# Reading an antibody interface on Giardia U2 small nuclear ribonucleoprotein B

The target is U2 small nuclear ribonucleoprotein B from Giardia intestinalis, or possibly one domain of it. The binding site spans helical surfaces, the loop that follows one helix, and a short stretch of strand.

Target sequence: MNMLERNGTILFSEIDDRLTSQQIREALFVACSSFGPVLRVSSNRKALRGKAFVVFLCFPDAVACAARLHGTSFLSASLNAQIV

The binder is an antibody Fv, with each chain numbered sequentially rather than by an antibody scheme.

Starting design: VH: EVKLHQSGAELVNPGASVKISCKAPGYIFKDYLMEWVKQRPGHGLEWIGEISSKFDYINYNEKFKDKATFTADTSSNTAYMQLSSLTSDDSAVYYCAKSQYDYWGQGTTVTVSS VL: DIELTQSPSSMYASLGERVTITCKASQDNSIYLNWFQQKPGKSPKTLIYHTDKLEDGVPSRFSGSGSGQDYSLIISSLEFEDMGIYYCLQIGPSTDTFGGGTKLELK

In silico complex, binder last:
């Protein structure tokens, strides 16, 4: 099974340092869930400062989410998204 | 300086096709969505769709999926929209815009005549 | 799909008047909402992004507010250069939707 037939994971970075991990997880869960089922949102002020992972059930939903959120002011001055 | 420059006005026959270009220097072109928007007199603005080279992603408004085709040439920082099977309803001003709509092209007027 | 209803469709206002333009979404499904100004013969210009944030170079007399389904653009004291058409835009997960526009004319 190749990566295109599996879950999709996005690394978001450049997230506003003033947001708490709970604020980041809640906002990303709500926004990303509109693109498709989200399996996990991970953030941590120490290990993942300014960063968060979002895992989607379906890879195409992760692609659409990353494409539409990348470069936006959502949770950031300029949110960085990449597929990992 | 970010400046989106679109190709010039088009006068075309019904049933023909037209290809509008949007040259977008001044930022990392391939990294951001390019939006396409239609404006008819008195009808406001309609979103046609978007393209991203970074994510290999194209998304069309359902209303335009059989009308518009998006391509991009990252070597020349240029996005393209082709409109096919033109009718009088396609006569409009068409805009390109950078993601988040912080920069807009100057518009390209397409007039479909007999 | 989300529909945006702008009110009013047109209005007249006097210099110095406080102007309020509203935008109502059919669903609470937006990632955020922007406001644009378009003057005759010109491209749209972003005024407000993310509901209430002013774009650089936009005068402080403009403000935005709202949440869920109800959003407003406010001009605290109308100036002559503020005449034009104002649009809201909802950026959603799969589509962008523009409001129908509000034409603002001098009384």
């Amino acid at each position: 099974m190749n990566m295109l037939e599996r879950n999709g994971t996005i690394l978001f970075s450049e997230i506003d340092d003033r947001l708490t991990s709970q604020q980041i997880r809640e906002a990303l869960f709500v926004a990303c869930s509109s693109f498709g089922p989200v399996l996990r949102v991970s953030s941590n002020r120490k290990a993942l400062r300014g960063k968060a992972f979002v895992v989607f059930l379906c890879f195409p939903d992760a692609v659409a989410c990353a494409a539409r959120l990348h470069g936006t002011s959502f949770l950031s001055a300029s949110l960085n998204a990449q597929i990992v | 300086e970010v400046k989106l420059h679109q190709s010039g006005a088009e006068l075309v026959n019904p049933g023909a096709s037209v290809k509008i270009s949007c040259k977008a220097p001044g930022y990392i072109f391939k990294d951001y969505l390019m939006e396409w928007v239609k404006q008819r007199p008195g009808h406001g603005l309609e979103w046609i769709g978007e393209i991203s080279s970074k994510f290999d992603y194209i998304n069309y408004n359902e209303k335009f999926k059989d009308k518009a085709t998006f391509t991009a040439d990252t070597s020349s920082n240029t996005a393209y929209m082709q409109l096919s099977s033109l009718t009088s309803d396609d006569s409009a001003v068409y805009y390109c815009a950078k993601s988040q709509y912080d920069y807009w092209g100057q518009g390209t007027t397409v007039t479909v005549s007999s | 799909d989300i529909e945006l209803t702008q009110s009013p469709s047109s209005m007249y206002a006097s210099l110095g008047e406080r102007v309020t333009i509203t935008c109502k979404a059919s669903q609470d499904n937006s990632i955020y909402l922007n406001w644009f100004q378009q003057k005759p013969g010109k491209s749209p210009k972003t005024l407000i992004y993310h509901t209430d944030k002013l774009e650089d170079g936009v005068p402080s007399r403009f403000s935005g507010s709202g949440s869920g389904q109800d959003y407003s653009l406010i001009i605290s004291s109308l100036e002559f250069e503020d005449m034009g058409i104002y649009y809201c835009l909802q950026i959603g997960p799969s589509t962008d939707t523009f409001g129908g526009g509000t034409k603002l004319e001098l009384k």

All structures and binding effects here are computed predictions, and experiments could show something different.

Antibody residues are marked heavy or light, and unmarked ones belong to the target. At the start, heavy CDR-H2 lies along the target's Val63 to His70, while the light chain covers Ser34 and Phe35. Target Arg68 reaches toward both chains, forming salt bridges with heavy Glu50 and light Asp96. Each trial mutates the working design, meaning the best so far, and is compared with it.

## 1. What does leucine do at heavy 55?

Heavy F55L is predicted to impair binding severely. Heavy Phe55, in CDR-H2, rests on target Ala66, Ala67, His70, Ala81 and Ile83, bridging helix, loop and strand. With leucine, the complex has no reliable pose. Leucine is also hydrophobic, but it probably lacks the broad, flat face needed to cover this patch. The starting design stays in place.

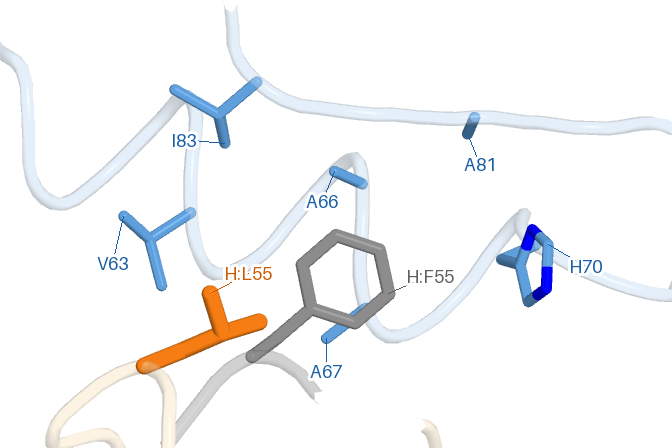
Heavy F55L beside target Ala66, Ala67, His70, Ala81 and Ile83, with the old side chain gray, the new one orange and target residues blue. Dashes in these pictures mark polar contacts in a single prediction; the text follows the consensus of the predictions, so the two can differ.

## 2. How do alanine at heavy 33 and aspartate at heavy 55 fare together?

Heavy L33A/F55D is predicted to impair binding, and the pair is dropped. Heavy Leu33, in CDR-H1, lies against target Ala67 and Arg68, and alanine removes most of that side chain. Aspartate meanwhile brings a charge to the largely nonpolar patch under heavy Phe55. Either could be costly, but the variant's placement is uncertain and the effects cannot be separated.

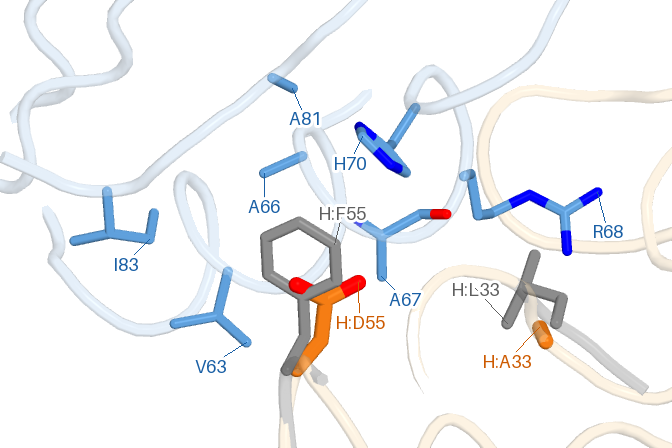
Heavy L33A/F55D laid onto the earlier pose, near target Ala66, Ala67, Arg68, His70 and Ile83.

## 3. What about glutamate at heavy 33?

On its own, heavy L33E is predicted to impair binding and is not kept. An acid near target Arg68 sounds attractive, but that arginine already has acidic partners. Glutamate also gives up the greasy surface that leucine presents to target Ala67. With no dependable pose for the variant, this explanation remains an inference.

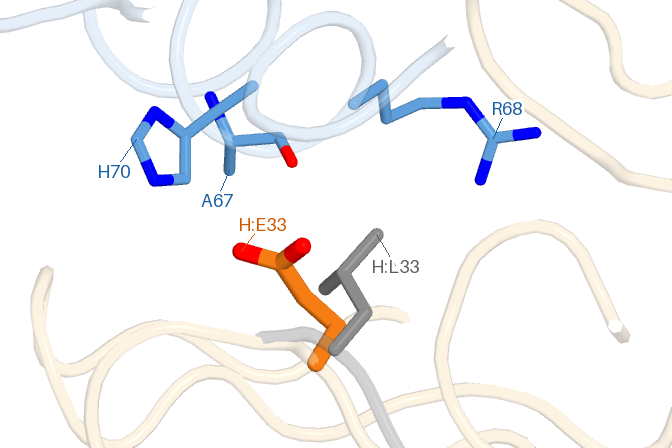
Heavy L33E overlaid on the earlier pose, with target Ala67, Arg68 and His70.

## 4. How does phenylalanine sit at heavy 33?

A large drop in predicted binding rules out heavy L33F. The position stays hydrophobic, yet the model no longer settles on a binding arrangement. A rigid ring may be too bulky for the space leucine fills beside target Ala67 and Arg68. Together with the glutamate result, this suggests that both shape and chemistry matter here.

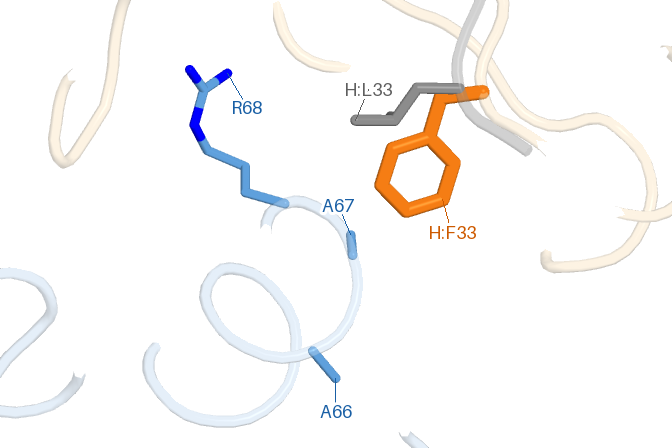
Heavy L33F placed on the earlier pose, next to target Ala66, Ala67 and Arg68.

## 5. What happens with asparagine at heavy 55 and alanine at light 93?

Heavy F55N with light P93A is predicted to impair binding sharply, so neither is retained. Asparagine replaces the ring over target Ala66 and Ile83 with a small polar group. Alanine removes the CDR-L3 proline that touches target Ser34 and Phe35, and may loosen that loop. No trustworthy pose emerges, and the proline's share of the loss is unknown.

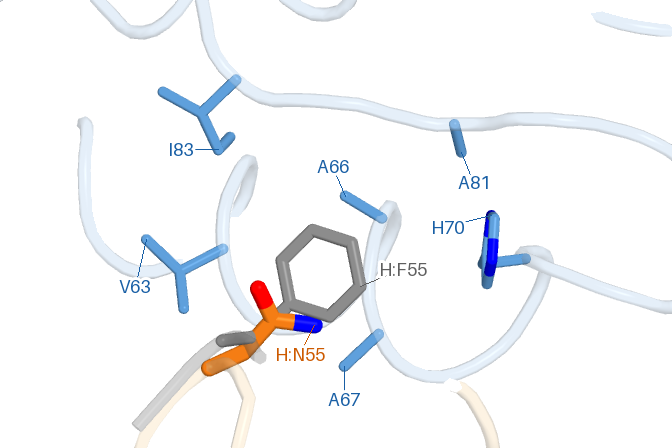
Heavy F55N with target Val63, Ala66, Ala67, His70, Ala81 and Ile83.

## 6. What does tyrosine do at light 94?

Light S94Y is predicted to improve binding greatly. Light Ser94, in CDR-L3, only grazes target Arg68. Tyrosine reaches further, lying against target Phe35 and Ala64 and forming a hydrogen bond with Asp61. It seems well matched to this spot, offering a ring to the nonpolar surface and a hydroxyl to the neighbouring acid. This variant becomes the working design.

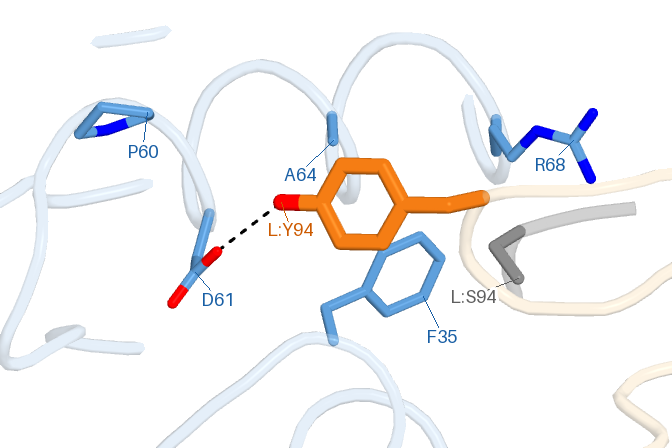
Light S94Y among target Phe35, Pro60, Asp61, Ala64 and Arg68.

## 7. How do asparagine and arginine fare at heavy 31 and 32?

Heavy D31N/Y32R is predicted to impair binding badly and is set aside. In CDR-H1, heavy Asp31 brushes target His70, and heavy Tyr32 rests on Gly71. Glycine leaves backbone exposed for a ring to lie against, which a flexible arginine may do less well. The pair also makes the loop more positive, but without a credible pose neither explanation can be singled out.

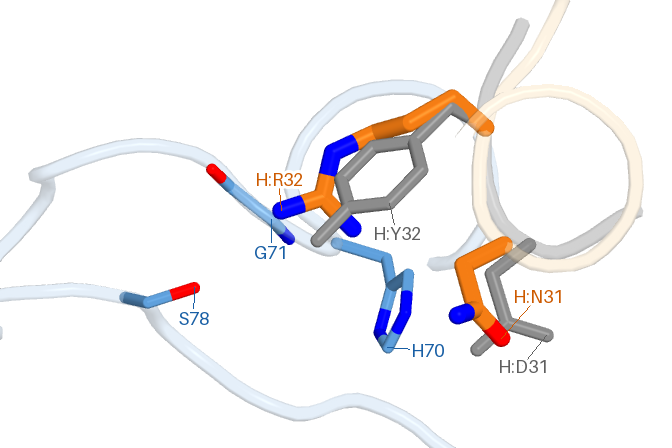
Heavy D31N/Y32R laid onto the earlier pose, near target His70, Gly71 and Ser78.

## 8. What about alanine at heavy 33 with phenylalanine at heavy 57?

Predicted binding is greatly impaired by heavy L33A/Y57F, leaving the working design unchanged. Heavy Ala33 makes no lasting contact where leucine met target Ala67 and Arg68. In CDR-H2, heavy Phe57 keeps tyrosine's contacts with target Val63 and Ala64 but loses Ala67.

The light chain's contacts shift too. Light Ile31 picks up target Ser34, and light His50 picks up Phe74. However, light Pro93 loses a backbone hydrogen bond to Arg68, and light Tyr94 leaves Phe35. Together, the mutations appear to change how the whole antibody sits.

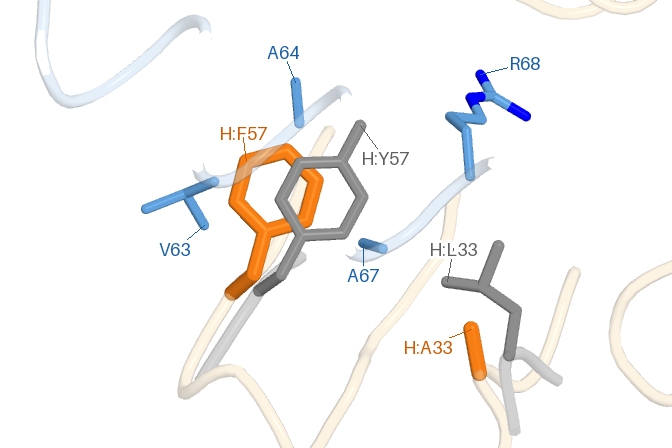
Heavy L33A/Y57F with target Val63, Ala64, Ala67 and Arg68.

## 9. What does serine do at heavy 31?

Heavy D31S is predicted to impair binding substantially and is discarded. The variant has no reliable pose, although heavy Asp31 makes only glancing contact with target His70, so the contacts do not explain the loss. Both replacements tried here remove a negative charge, which may matter for the loop's shape or its electrostatics.

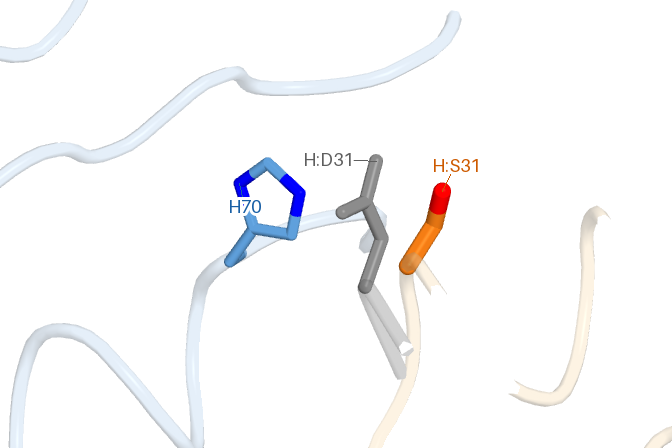
Heavy D31S overlaid on the earlier pose, beside target His70.

## 10. How does tryptophan sit at heavy 57?

With heavy Y57W, predicted binding falls steeply, and tyrosine stays. Heavy Tyr57 lies along the helix face formed by target Val63, Ala64 and Ala67. Tryptophan has a wider ring system and no hydroxyl, and may fit that surface poorly. The variant cannot be placed with confidence, so no particular clash can be identified.

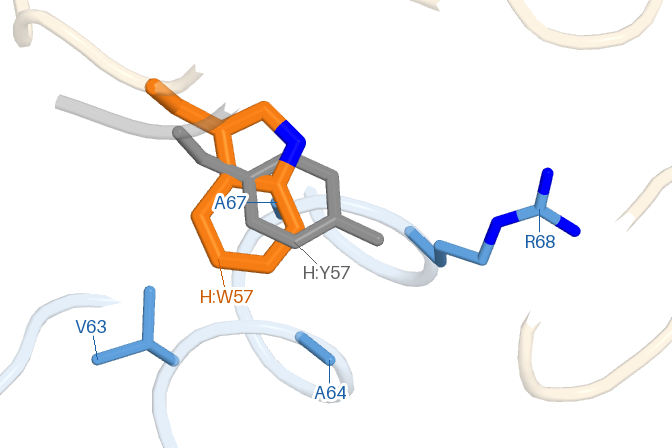
Heavy Y57W placed on the earlier pose, near target Val63, Ala64, Ala67 and Arg68.

## 11. What happens with phenylalanine at light 32?

Light Y32F is predicted to improve binding. In CDR-L1, light Tyr32 only skims target Thr72 and Phe74, whereas phenylalanine settles against both. Removing the hydroxyl probably lets the ring approach this fairly nonpolar surface without burying a polar group. The mutation joins light S94Y in the working design.

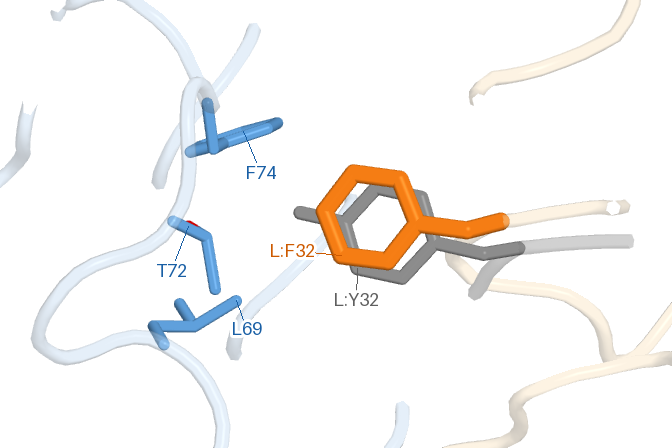
Light Y32F beside target Leu69, Thr72 and Phe74.

## 12. How do glutamate at heavy 55 and valine at light 92 fare together?

Heavy F55E with light G92V is predicted to impair binding severely, and neither carries forward. Glutamate replaces the ring on the patch around target Ala66 and Ile83 with a charge. Light Gly92 makes a backbone hydrogen bond to target Arg68, and a branched valine could distort that part of CDR-L3. The pose becomes uncertain, and either mutation could be responsible.

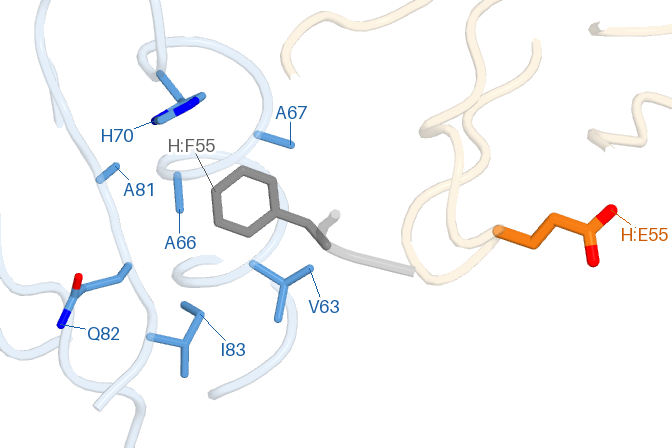
Heavy F55E laid onto the earlier pose, with target Ala66, Ala67, His70, Ala81 and Ile83.

## 13. What does tyrosine do at heavy 54?

Heavy K54Y is predicted to impair binding, so lysine remains. Heavy Lys54, in CDR-H2, lies against target His70. Tyrosine gives up that contact and only just reaches Ala81. The flexible lysine chain seems to follow the histidine's surface in a way the rigid ring does not.

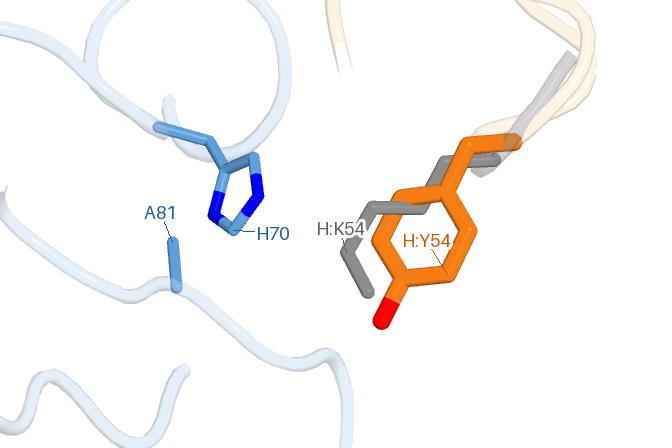
Heavy K54Y with target His70 and Ala81.

## 14. What about glutamine at heavy 99 with methionine at light 96?

Together, heavy S99Q and light D96M are predicted to improve binding. Heavy Ser99, in CDR-H3, has no consistent target contact, while the longer glutamine hydrogen-bonds to the backbone of target His70. Light Met96 lies against target Arg68, replacing aspartate's salt bridge with packing.

Heavy Glu35 also gains a salt bridge to Arg68, which may make up for the lost one. Neither mutation is tested alone, so the credit belongs to the pair, and both enter the working design.

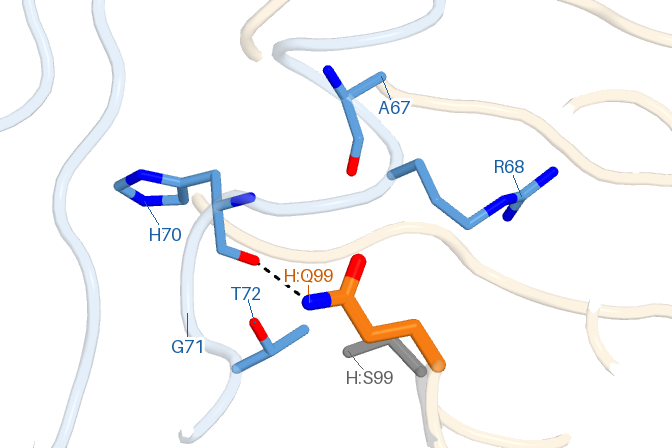
Heavy S99Q near target Ala67, Arg68, His70, Gly71 and Thr72.

## 15. What does phenylalanine alone do at heavy 57?

Heavy Y57F is predicted to impair binding and is not adopted. The ring still covers target Val63, Ala64 and Ala67, so local contacts do not account for the result. Further away, light Met96 loses its contact with Arg68. Tyrosine's hydroxyl, absent from both replacements tried here, may help position the surrounding loops.

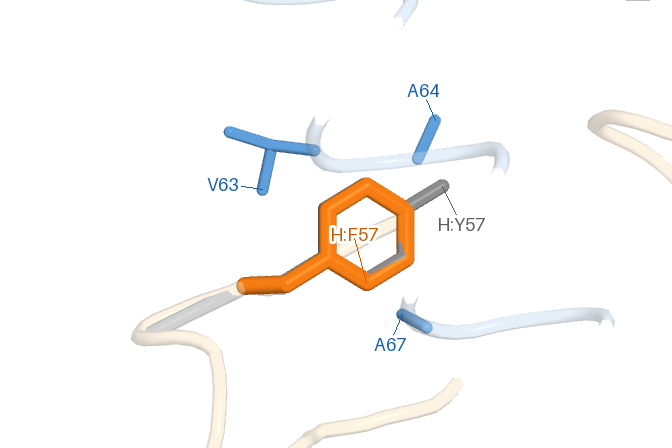
Heavy Y57F against target Val63, Ala64 and Ala67.

## What does this target want from a binder?

The best design carries heavy S99Q and light Y32F/S94Y/D96M. It has a confidently modelled interface and is predicted to bind far better than the start.

Final design: VH: EVKLHQSGAELVNPGASVKISCKAPGYIFKDYLMEWVKQRPGHGLEWIGEISSKFDYINYNEKFKDKATFTADTSSNTAYMQLSSLTSDDSAVYYCAKQQYDYWGQGTTVTVSS VL: DIELTQSPSSMYASLGERVTITCKASQDNSIFLNWFQQKPGKSPKTLIYHTDKLEDGVPSRFSGSGSGQDYSLIISSLEFEDMGIYYCLQIGPYTMTFGGGTKLELK

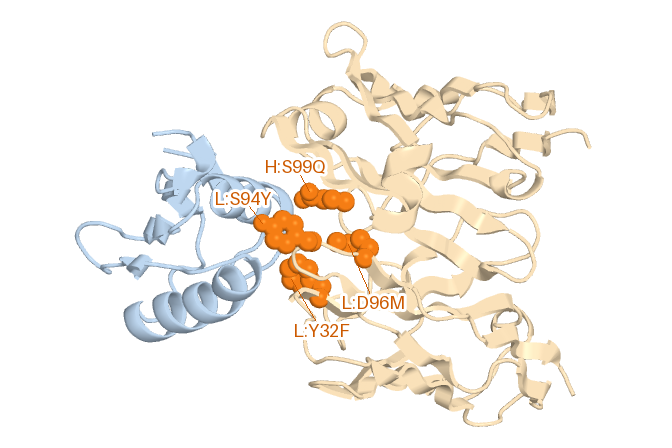
The whole final complex, with the target pale blue, the binder pale orange and side chains that differ from the start as orange spheres.

The predictions favor closely fitted nonpolar cover along the target helix. That means phenylalanine at heavy 55 spanning target Ala66 to Ile83, tyrosine at heavy 57 over Val63, Ala64 and Ala67, and leucine at heavy 33 beside Ala67 and Arg68.

Around target Arg68, they favor a mix of charge, hydrogen bonding and packing. Heavy Glu35 and Glu50 supply salt bridges, the backbones of light Gly92 and Pro93 provide hydrogen bonds, and light Met96 lies alongside. That methionine is supported only together with heavy Gln99, which reaches the backbone of target His70.

On the light chain, the preferred ring depends on its surroundings. Tyrosine suits light 94, where it covers target Phe35 and its hydroxyl can meet Asp61. Phenylalanine suits light 32, against target Leu69, Thr72 and Phe74.

The predictions argue against smaller or polar side chains at heavy 55, an acid or a ring at heavy 33, and other aromatics at heavy 57. They also favor keeping heavy Lys54 and Asp31 beside target His70, even though the aspartate makes so little contact.